# Reading a minibinder interface, swap by swap

The starting design is a 67-residue minibinder set against a SAM-dependent methyltransferase RsmB/NOP-type domain-containing protein from unclassified Desulfobacteraceae.

Target sequence: MTGPRKAKLVELQKRTILRGYDLLKVKGTMVYATCTYHPLENEAVVDYLLKNREAELLPIETGPAGEPGLTQWQKEHYDRSLQKTVRFYPHRLDSVGFFMARIGKPG

Starting design: MPEPYTVRYEDANGDEVTISAPTQAELVRRLRRFFREQEVSEIIPTGDDPDDPDRASYTYVYVANPQ

Folding the sequences together gives this model.
């Protein structure tokens, strides 16, 4: 995927997570999940939500199998609560990764 | 047969969602299937590769509000 197409995709992801959050009620939950492990499509999009809405991240239990989401990538620093998101890395697979965030609306 | 690779969380109604698998790769396949089967609020194709049109990669936004 080329740089301009990636940037356009990330902007769509940002608009979409905001739209989902705006449909979310107190006591509801939203899941943002992708089949990729690129931080621009994952932690960066969730961080964007946290900076633009009063959202909170909710826990996901994965035991030792899952990895916590990144709070830093290259020169970008993300909200520390991103550690509550989950990454799965298919090591020697021909497959994509997986990323998952659970989002709530504080009451 | 043990299924040590697990995702577990509480949904909007307080019910437990648990997805488990014998391997990390199978867990990822089951997670992808689980979210594809939900009535998701938004789904975006994200991993289009012009040289491989059969690759499936998505972004899911799933909003669940209690009744």
């Amino acid at each position: 995927m080329t740089g301009p197409r990636k940037a356009k995709l990330v902007e769509l992801q940002k608009r979409t997570i905001l739209r989902g959050y705006d449909l979310l009620k107190v006591k509801g939950t939203m899941v943002y999940a992708t089949c990729t492990y690129h931080p621009l499509e994952n932690e960066a999009v969730v961080d964007y939500l946290l900076k633009n809405r009063e959202a909170e991240l909710l826990p996901i239990e994965t035991g030792p199998a899952g990895e916590p989401g990144l709070t830093q990538w290259q020169k970008e620093h993300y909200d520390r609560s991103l550690q509550k998101t989950v990454r799965f890395y298919p090591h020697r697979l021909d497959s994509v990764g997986f990323f998952m965030a659970r989002i709530g609306k504080p009451g | 047969m043990p299924e040590p690779y697990t995702v577990r969380y509480e949904d909007a109604n307080g019910d437990e969602v648990t997805i488990s698998a014998p391997t990390q790769a199978e867990l990822v396949r089951r997670l992808r299937r689980f979210f594809r089967e939900q009535e998701v609020s938004e789904i975006i194709p994200t991993g289009d590769d012009p040289d491989d049109p059969d690759r499936a990669s998505y972004t899911y936004v799933y909003v669940a509000n209690p009744q």

Binder strand 4 pairs backbone to backbone with the target's Thr29–Cys35 stretch, while its side chains and those of strand 3 lean on the target helix carrying Gln13 and Thr16. The binder's own helix covers a hydrophobic patch formed by target Phe88, Phe98 and Met100. Strand 1 runs alongside, reaching target Glu61 and Arg102.

Every structure and every effect on binding here is a computational judgment, with nothing measured. Each trial makes its swaps in the incumbent, the best design so far, and is compared with it.

## Strands 1, 3 and 4 and a loop

Trial 1. What happens with D48I in a binder loop and V61I in strand 4?

Prediction: binding is about the same, so the incumbent stays. Asp48 only grazes target Arg5, and isoleucine there finds no lasting partner. Ile61 rests on target Thr16, Met30 and Tyr32 just as valine does, suggesting room for an extra carbon but little reward for it.

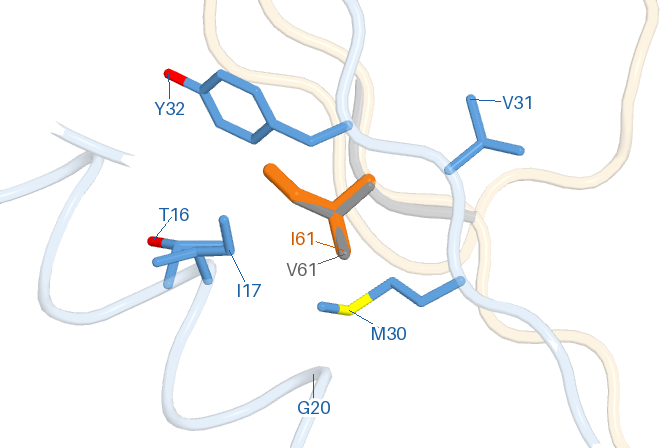
V61I near target Thr16, Met30 and Tyr32, with the old side chain gray, the new one orange and target residues blue. Each close-up shows one of several predicted models, with close polar atoms joined by dashes; a bond that most other predictions lack is treated as absent in the text.

Trial 2. How does V7H, in strand 1, fare?

Prediction: binding is weaker. Binder Val7 lies against target Phe88 and Met100, whereas histidine keeps only Met100. Farther along the strand, Tyr9 loses target Met100 and Arg102, and Glu10 loses its backbone hydrogen bond to Arg102. A larger, more polar ring probably fits this greasy spot poorly and unsettles its neighbors.

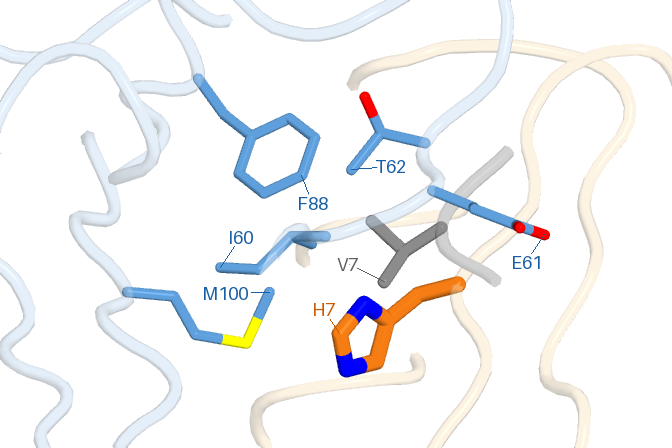
V7H with target Glu61, Phe88 and Met100.

Trial 3. What comes of pairing Y9D in strand 1 with E42S in strand 3?

Prediction: a loss of binding. Binder Tyr9 spreads over target Met100 and Arg102; aspartate trades that packing for a salt bridge to Arg102. Ser42 gives up the glutamate's salt bridge with target Arg19 and hardly reaches Thr16. Binder Glu10 also loses its bond to Arg102, though it finds target Thr29. The new contacts seem not to repay the old, and either swap could be responsible.

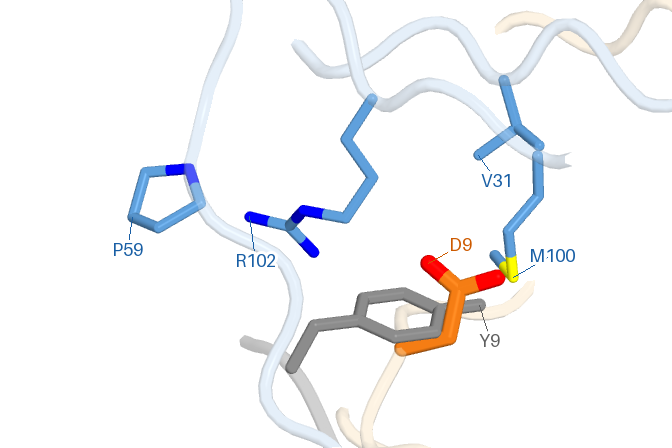
Y9D with target Met100 and Arg102.

Trial 4. What does A64Q do at the end of strand 4?

Prediction: binding is stronger, and this design becomes the incumbent. Alanine and glutamine make the same backbone hydrogen bond with target Thr29, so the contacts do not explain the gain. Glutamine is generally more comfortable in a strand than alanine, which might help.

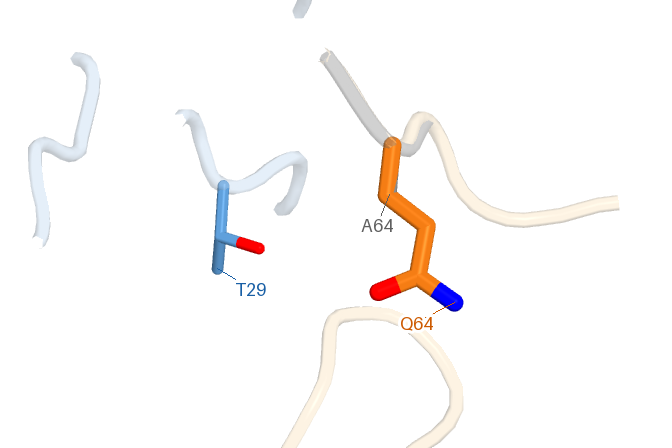
A64Q beside target Thr29.

Trial 5. Staying on strand 4, what about V61D with Q64F?

Prediction: binding weakens, and the incumbent keeps Val61 and Gln64. Where valine sits among target Thr16, Met30 and Tyr32, aspartate merely brushes Met30. Phe64 has no consistent contact, and the backbone bond with target Thr29 is gone.

The strand pairing slips by two residues: binder Ala56 takes over target Cys35 from Tyr58, which now pairs with target Ala33. Avoiding a buried charge at position 61 could drive this shift, but the phenylalanine may contribute too.

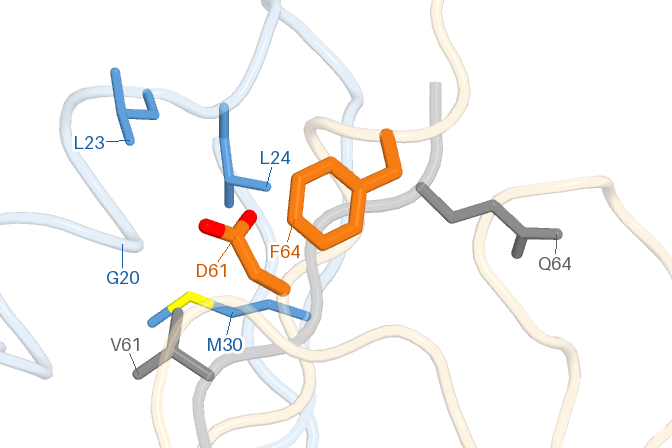
V61D and Q64F near target Gly20, Leu23, Leu24 and Met30, with the old binder laid onto the new pose.

## The helix and the paired strands

Trial 6. What follows from L31M in the binder helix and Y60F in strand 4?

Prediction: no real change in binding, and neither swap is kept. Binder Leu31 touches target Phe88 and Phe98, while methionine touches Phe98 and Met100, exchanging one hydrophobic partner for another. Phe60 keeps the backbone bond with target Ala33, though it lacks the tyrosine's packing there in this model.

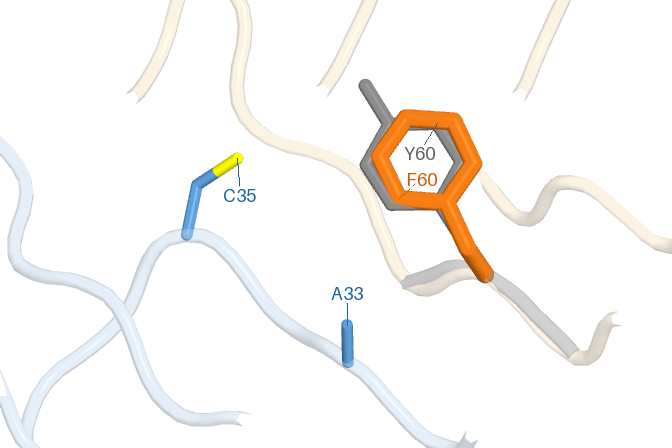
Y60F with target Ala33 and Cys35.

Trial 7. Does R32K, also in the helix, make a difference?

Prediction: binding holds level. Binder Arg32 and its lysine replacement both lie against target Cys35 and Phe98. Each offers a long hydrocarbon stem and a positive tip, so arginine's particular head group appears dispensable. The incumbent stands.

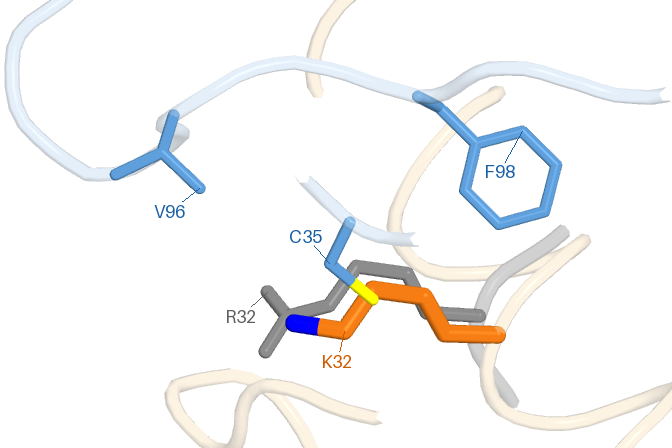
R32K with target Cys35, Val96 and Phe98.

Trial 8. How does strand 4 respond to V61N?

Prediction: binding is much as before, and Val61 stays. Asparagine keeps the valine's contacts with target Thr16 and Met30, drops Tyr32 and adds a hydrogen bond to the Thr16 backbone. That bond may offset the lost packing. Unlike the aspartate of trial 5, asparagine is uncharged, which plausibly makes it easier to tuck away.

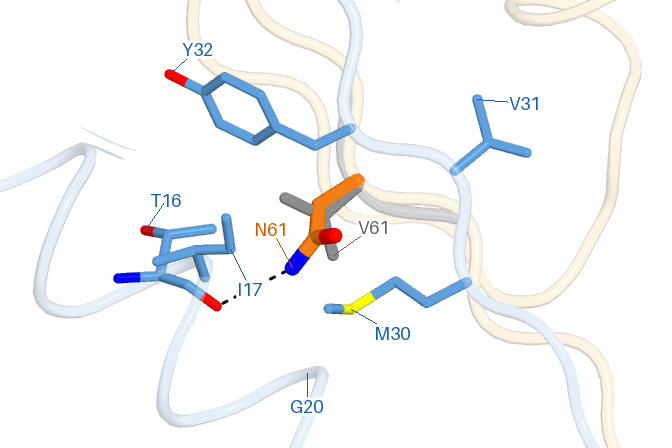
V61N among target Thr16, Met30 and Tyr32.

Trial 9. What if Y58V changes the other end of that strand?

Prediction: neither a gain nor a loss, so the incumbent remains. Binder Tyr58 engages target Cys35 through a backbone hydrogen bond, and valine does the same. Since valine suits strands well, it can probably supply what is needed here without a ring.

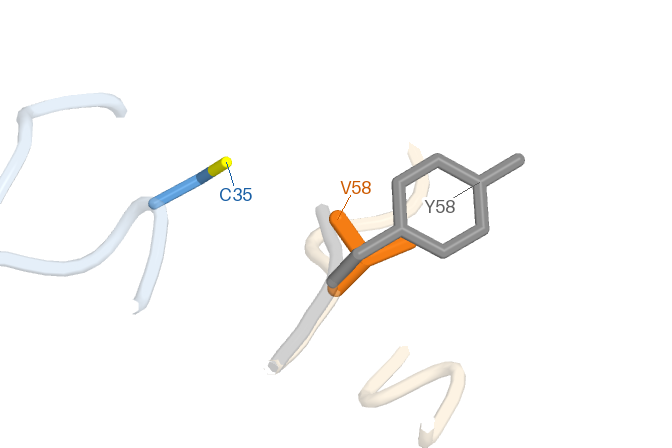
Y58V beside target Cys35.

Trial 10. And how do Y9V in strand 1 and Y60V in strand 4 fare together?

Prediction: weaker binding. Val60 preserves both the backbone bond and the packing with target Ala33. Val9 still reaches target Met100 but no longer covers Arg102. Nearby, binder Val7 loses Met100 and picks up target Thr62, Glu10 trades its backbone bond to Arg102 for a salt bridge, and Ala12 leaves target Gly28.

The disturbance centers on strand 1. Together with trial 3, this suggests that the Tyr9 ring matters, although neither trial changes it alone.

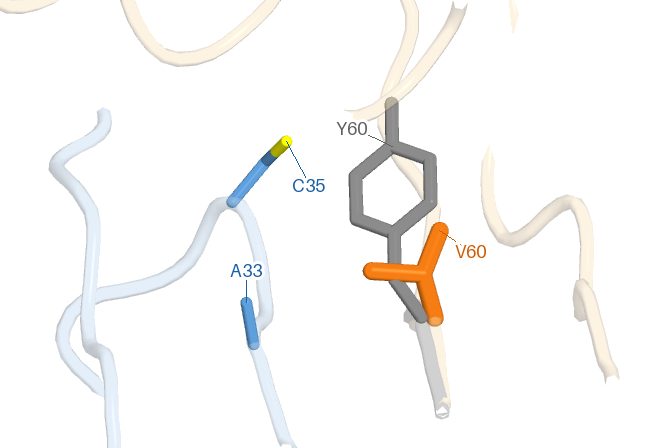
Y60V with target Ala33 and Cys35.

Trial 11. What is the effect of the neighboring strand 4 swaps Y60E and V61M?

Prediction: a loss, leaving the incumbent in place. Glu60 retains the backbone bond with target Ala33 but not the packing. Met61 keeps target Thr16 and Met30 and exchanges Tyr32 for Gly20. Binder Ile44 also loses target Gln13, and Val63 loses target Leu23. A charge near a nonpolar surface or a longer side chain nudging its neighbors could be the cause; this pair cannot tell them apart.

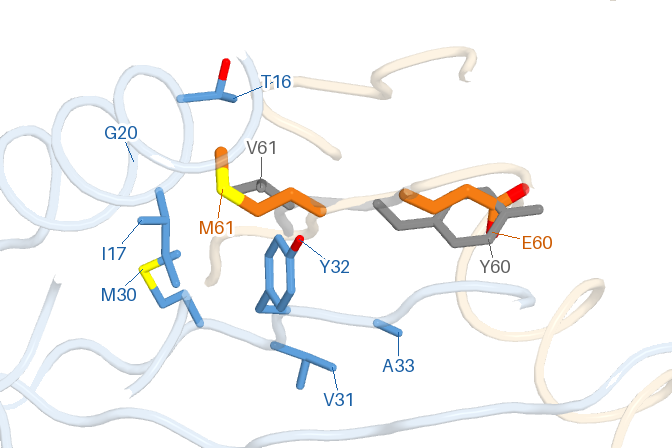
V61M and Y60E with target Thr16, Gly20, Met30, Tyr32 and Ala33.

## The N-terminal loop and the strands

Trial 12. What does P4A do in the binder's opening loop?

Prediction: binding is essentially unchanged, and Pro4 stays. Proline and alanine alike only skim target Gly63 and Pro64. Alanine frees the backbone somewhat, but apparently little depends on this fringe position.

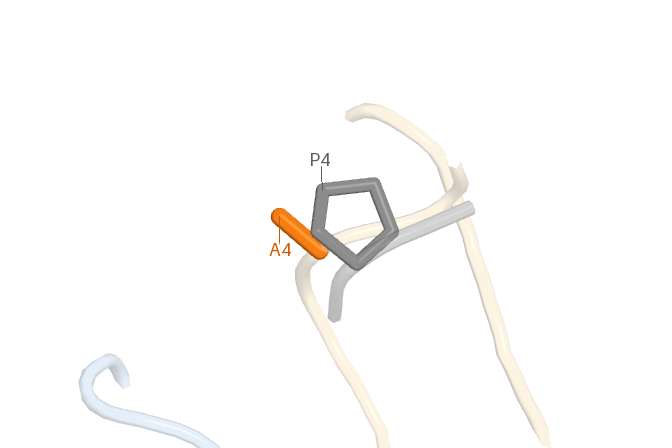
P4A, with no target residue close enough to be drawn.

Trial 13. What happens when strand 4 takes both Y60F and Y62R?

Prediction: a gain in binding, and both swaps join Gln64 in the new incumbent. Like the tyrosines they replace, Phe60 pairs with and rests on target Ala33, and Arg62 makes a backbone bond with target Val31. The visible addition is in the binder helix, where Val28 now meets target Gly97.

The helix may settle a little differently, but the contacts offer no clear explanation. Y60F also appears in the level result of trial 6, though with a different partner, so neither swap can claim the credit alone.

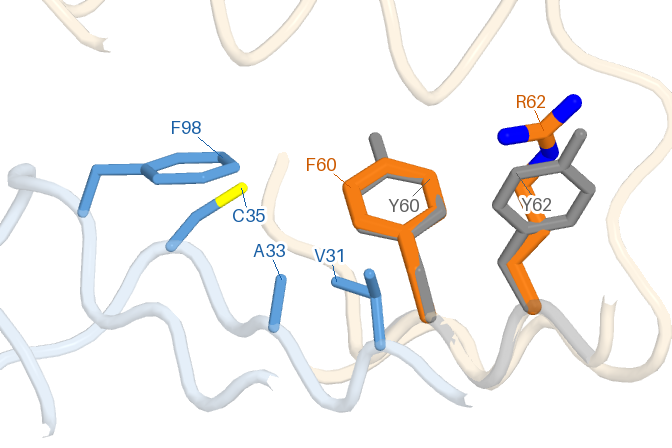
Y60F and Y62R with target Val31, Ala33, Cys35 and Phe98.

Trial 14. How does I44T play out in strand 3?

Prediction: binding is weaker, so Ile44 stays. Isoleucine nestles against Leu12, Gln13 and Thr16 on the target helix, while threonine scarcely reaches Leu12. Binder Val28 also loses target Pro90 and Gly97. Both side chains are branched and suit a strand, so the likely cost is the loss of hydrophobic bulk.

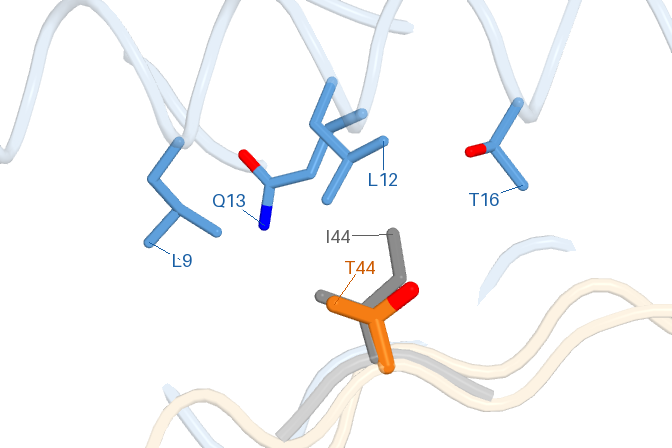
I44T with target Leu9, Leu12, Gln13 and Thr16.

Trial 15. What about E10F in strand 1?

Prediction: binding stays about level, and the swap is not adopted. Glutamate and phenylalanine both bond to target Arg102 through the binder backbone. The ring finds nothing to rest on, which probably explains why so different a side chain matters so little.

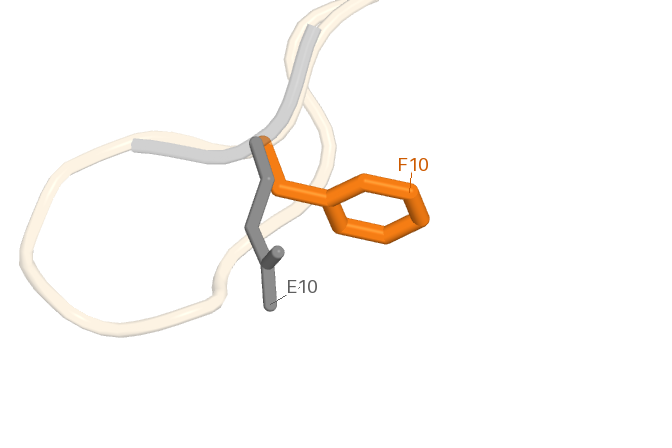
E10F, with no target residue near enough to be drawn.

Trial 16. What results from F60Y and V63P in strand 4?

Prediction: a loss of binding, and the incumbent holds. The restored Tyr60 meets target Ala33 just as phenylalanine does. Binder Val63 fills a hollow lined by target Gly20, Leu23, Leu24 and Met30, of which proline touches only Gly20. Farther off, binder Gln24 loses target Tyr89 and Pro90. Proline tends to distort strands and is the likelier culprit, though it is not tested alone.

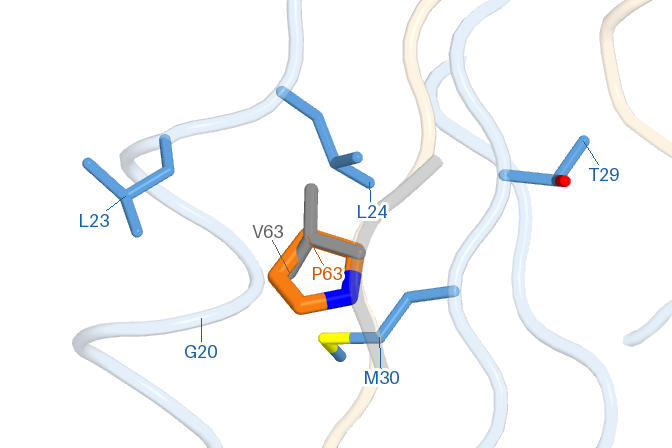
V63P with target Gly20, Leu23, Leu24 and Met30.

## The whole interface

The best design comes from trial 13 and carries Y60F, Y62R and A64Q. Its predicted binding is far stronger than that of the start, and its interface is modelled with confidence.

Final design: MPEPYTVRYEDANGDEVTISAPTQAELVRRLRRFFREQEVSEIIPTGDDPDDPDRASYTFVRVQNPQ

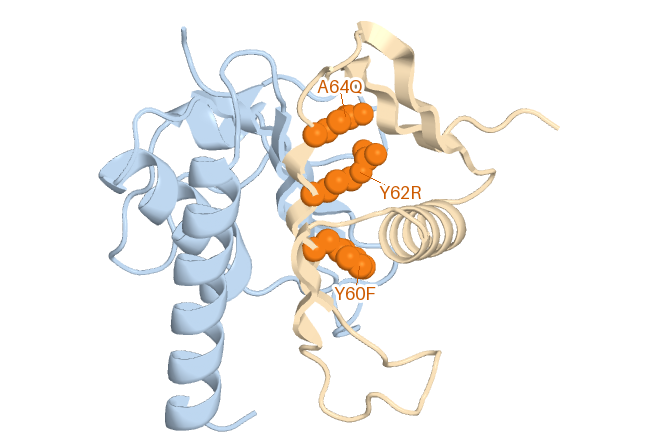
The final complex, with the target pale blue, the binder pale orange and the side chains that differ from the start as orange spheres.

What does this target want from a binder? The predictions favor an intact strand pairing, with binder positions 58, 60, 62 and 64 bonded to target Cys35, Ala33, Val31 and Thr29. Along it they prefer glutamine at 64 and the combination of Phe60 and Arg62, for reasons the contacts leave open.

Against the target helix, they favor hydrophobic bulk at binder position 44, valine at 63 and a compact, uncharged side chain at 61, where valine, isoleucine and asparagine all serve. Over target Phe88, Phe98 and Met100, the favored design keeps nonpolar Val7, Leu27, Val28, Leu31 and Phe35, with the Tyr9 ring spanning Met100 and Arg102. It also retains salt bridges from binder Arg8 to target Glu61 and from binder Glu42 to target Arg19. Binder positions 4, 10, 32 and 58 tolerate the swaps tried.

The predictions argue most directly against histidine at binder position 7 and threonine at 44. With less certainty, because these swaps come in pairs, they also discourage shrinking Tyr9, placing an acid at 60 or 61, and putting proline at 63.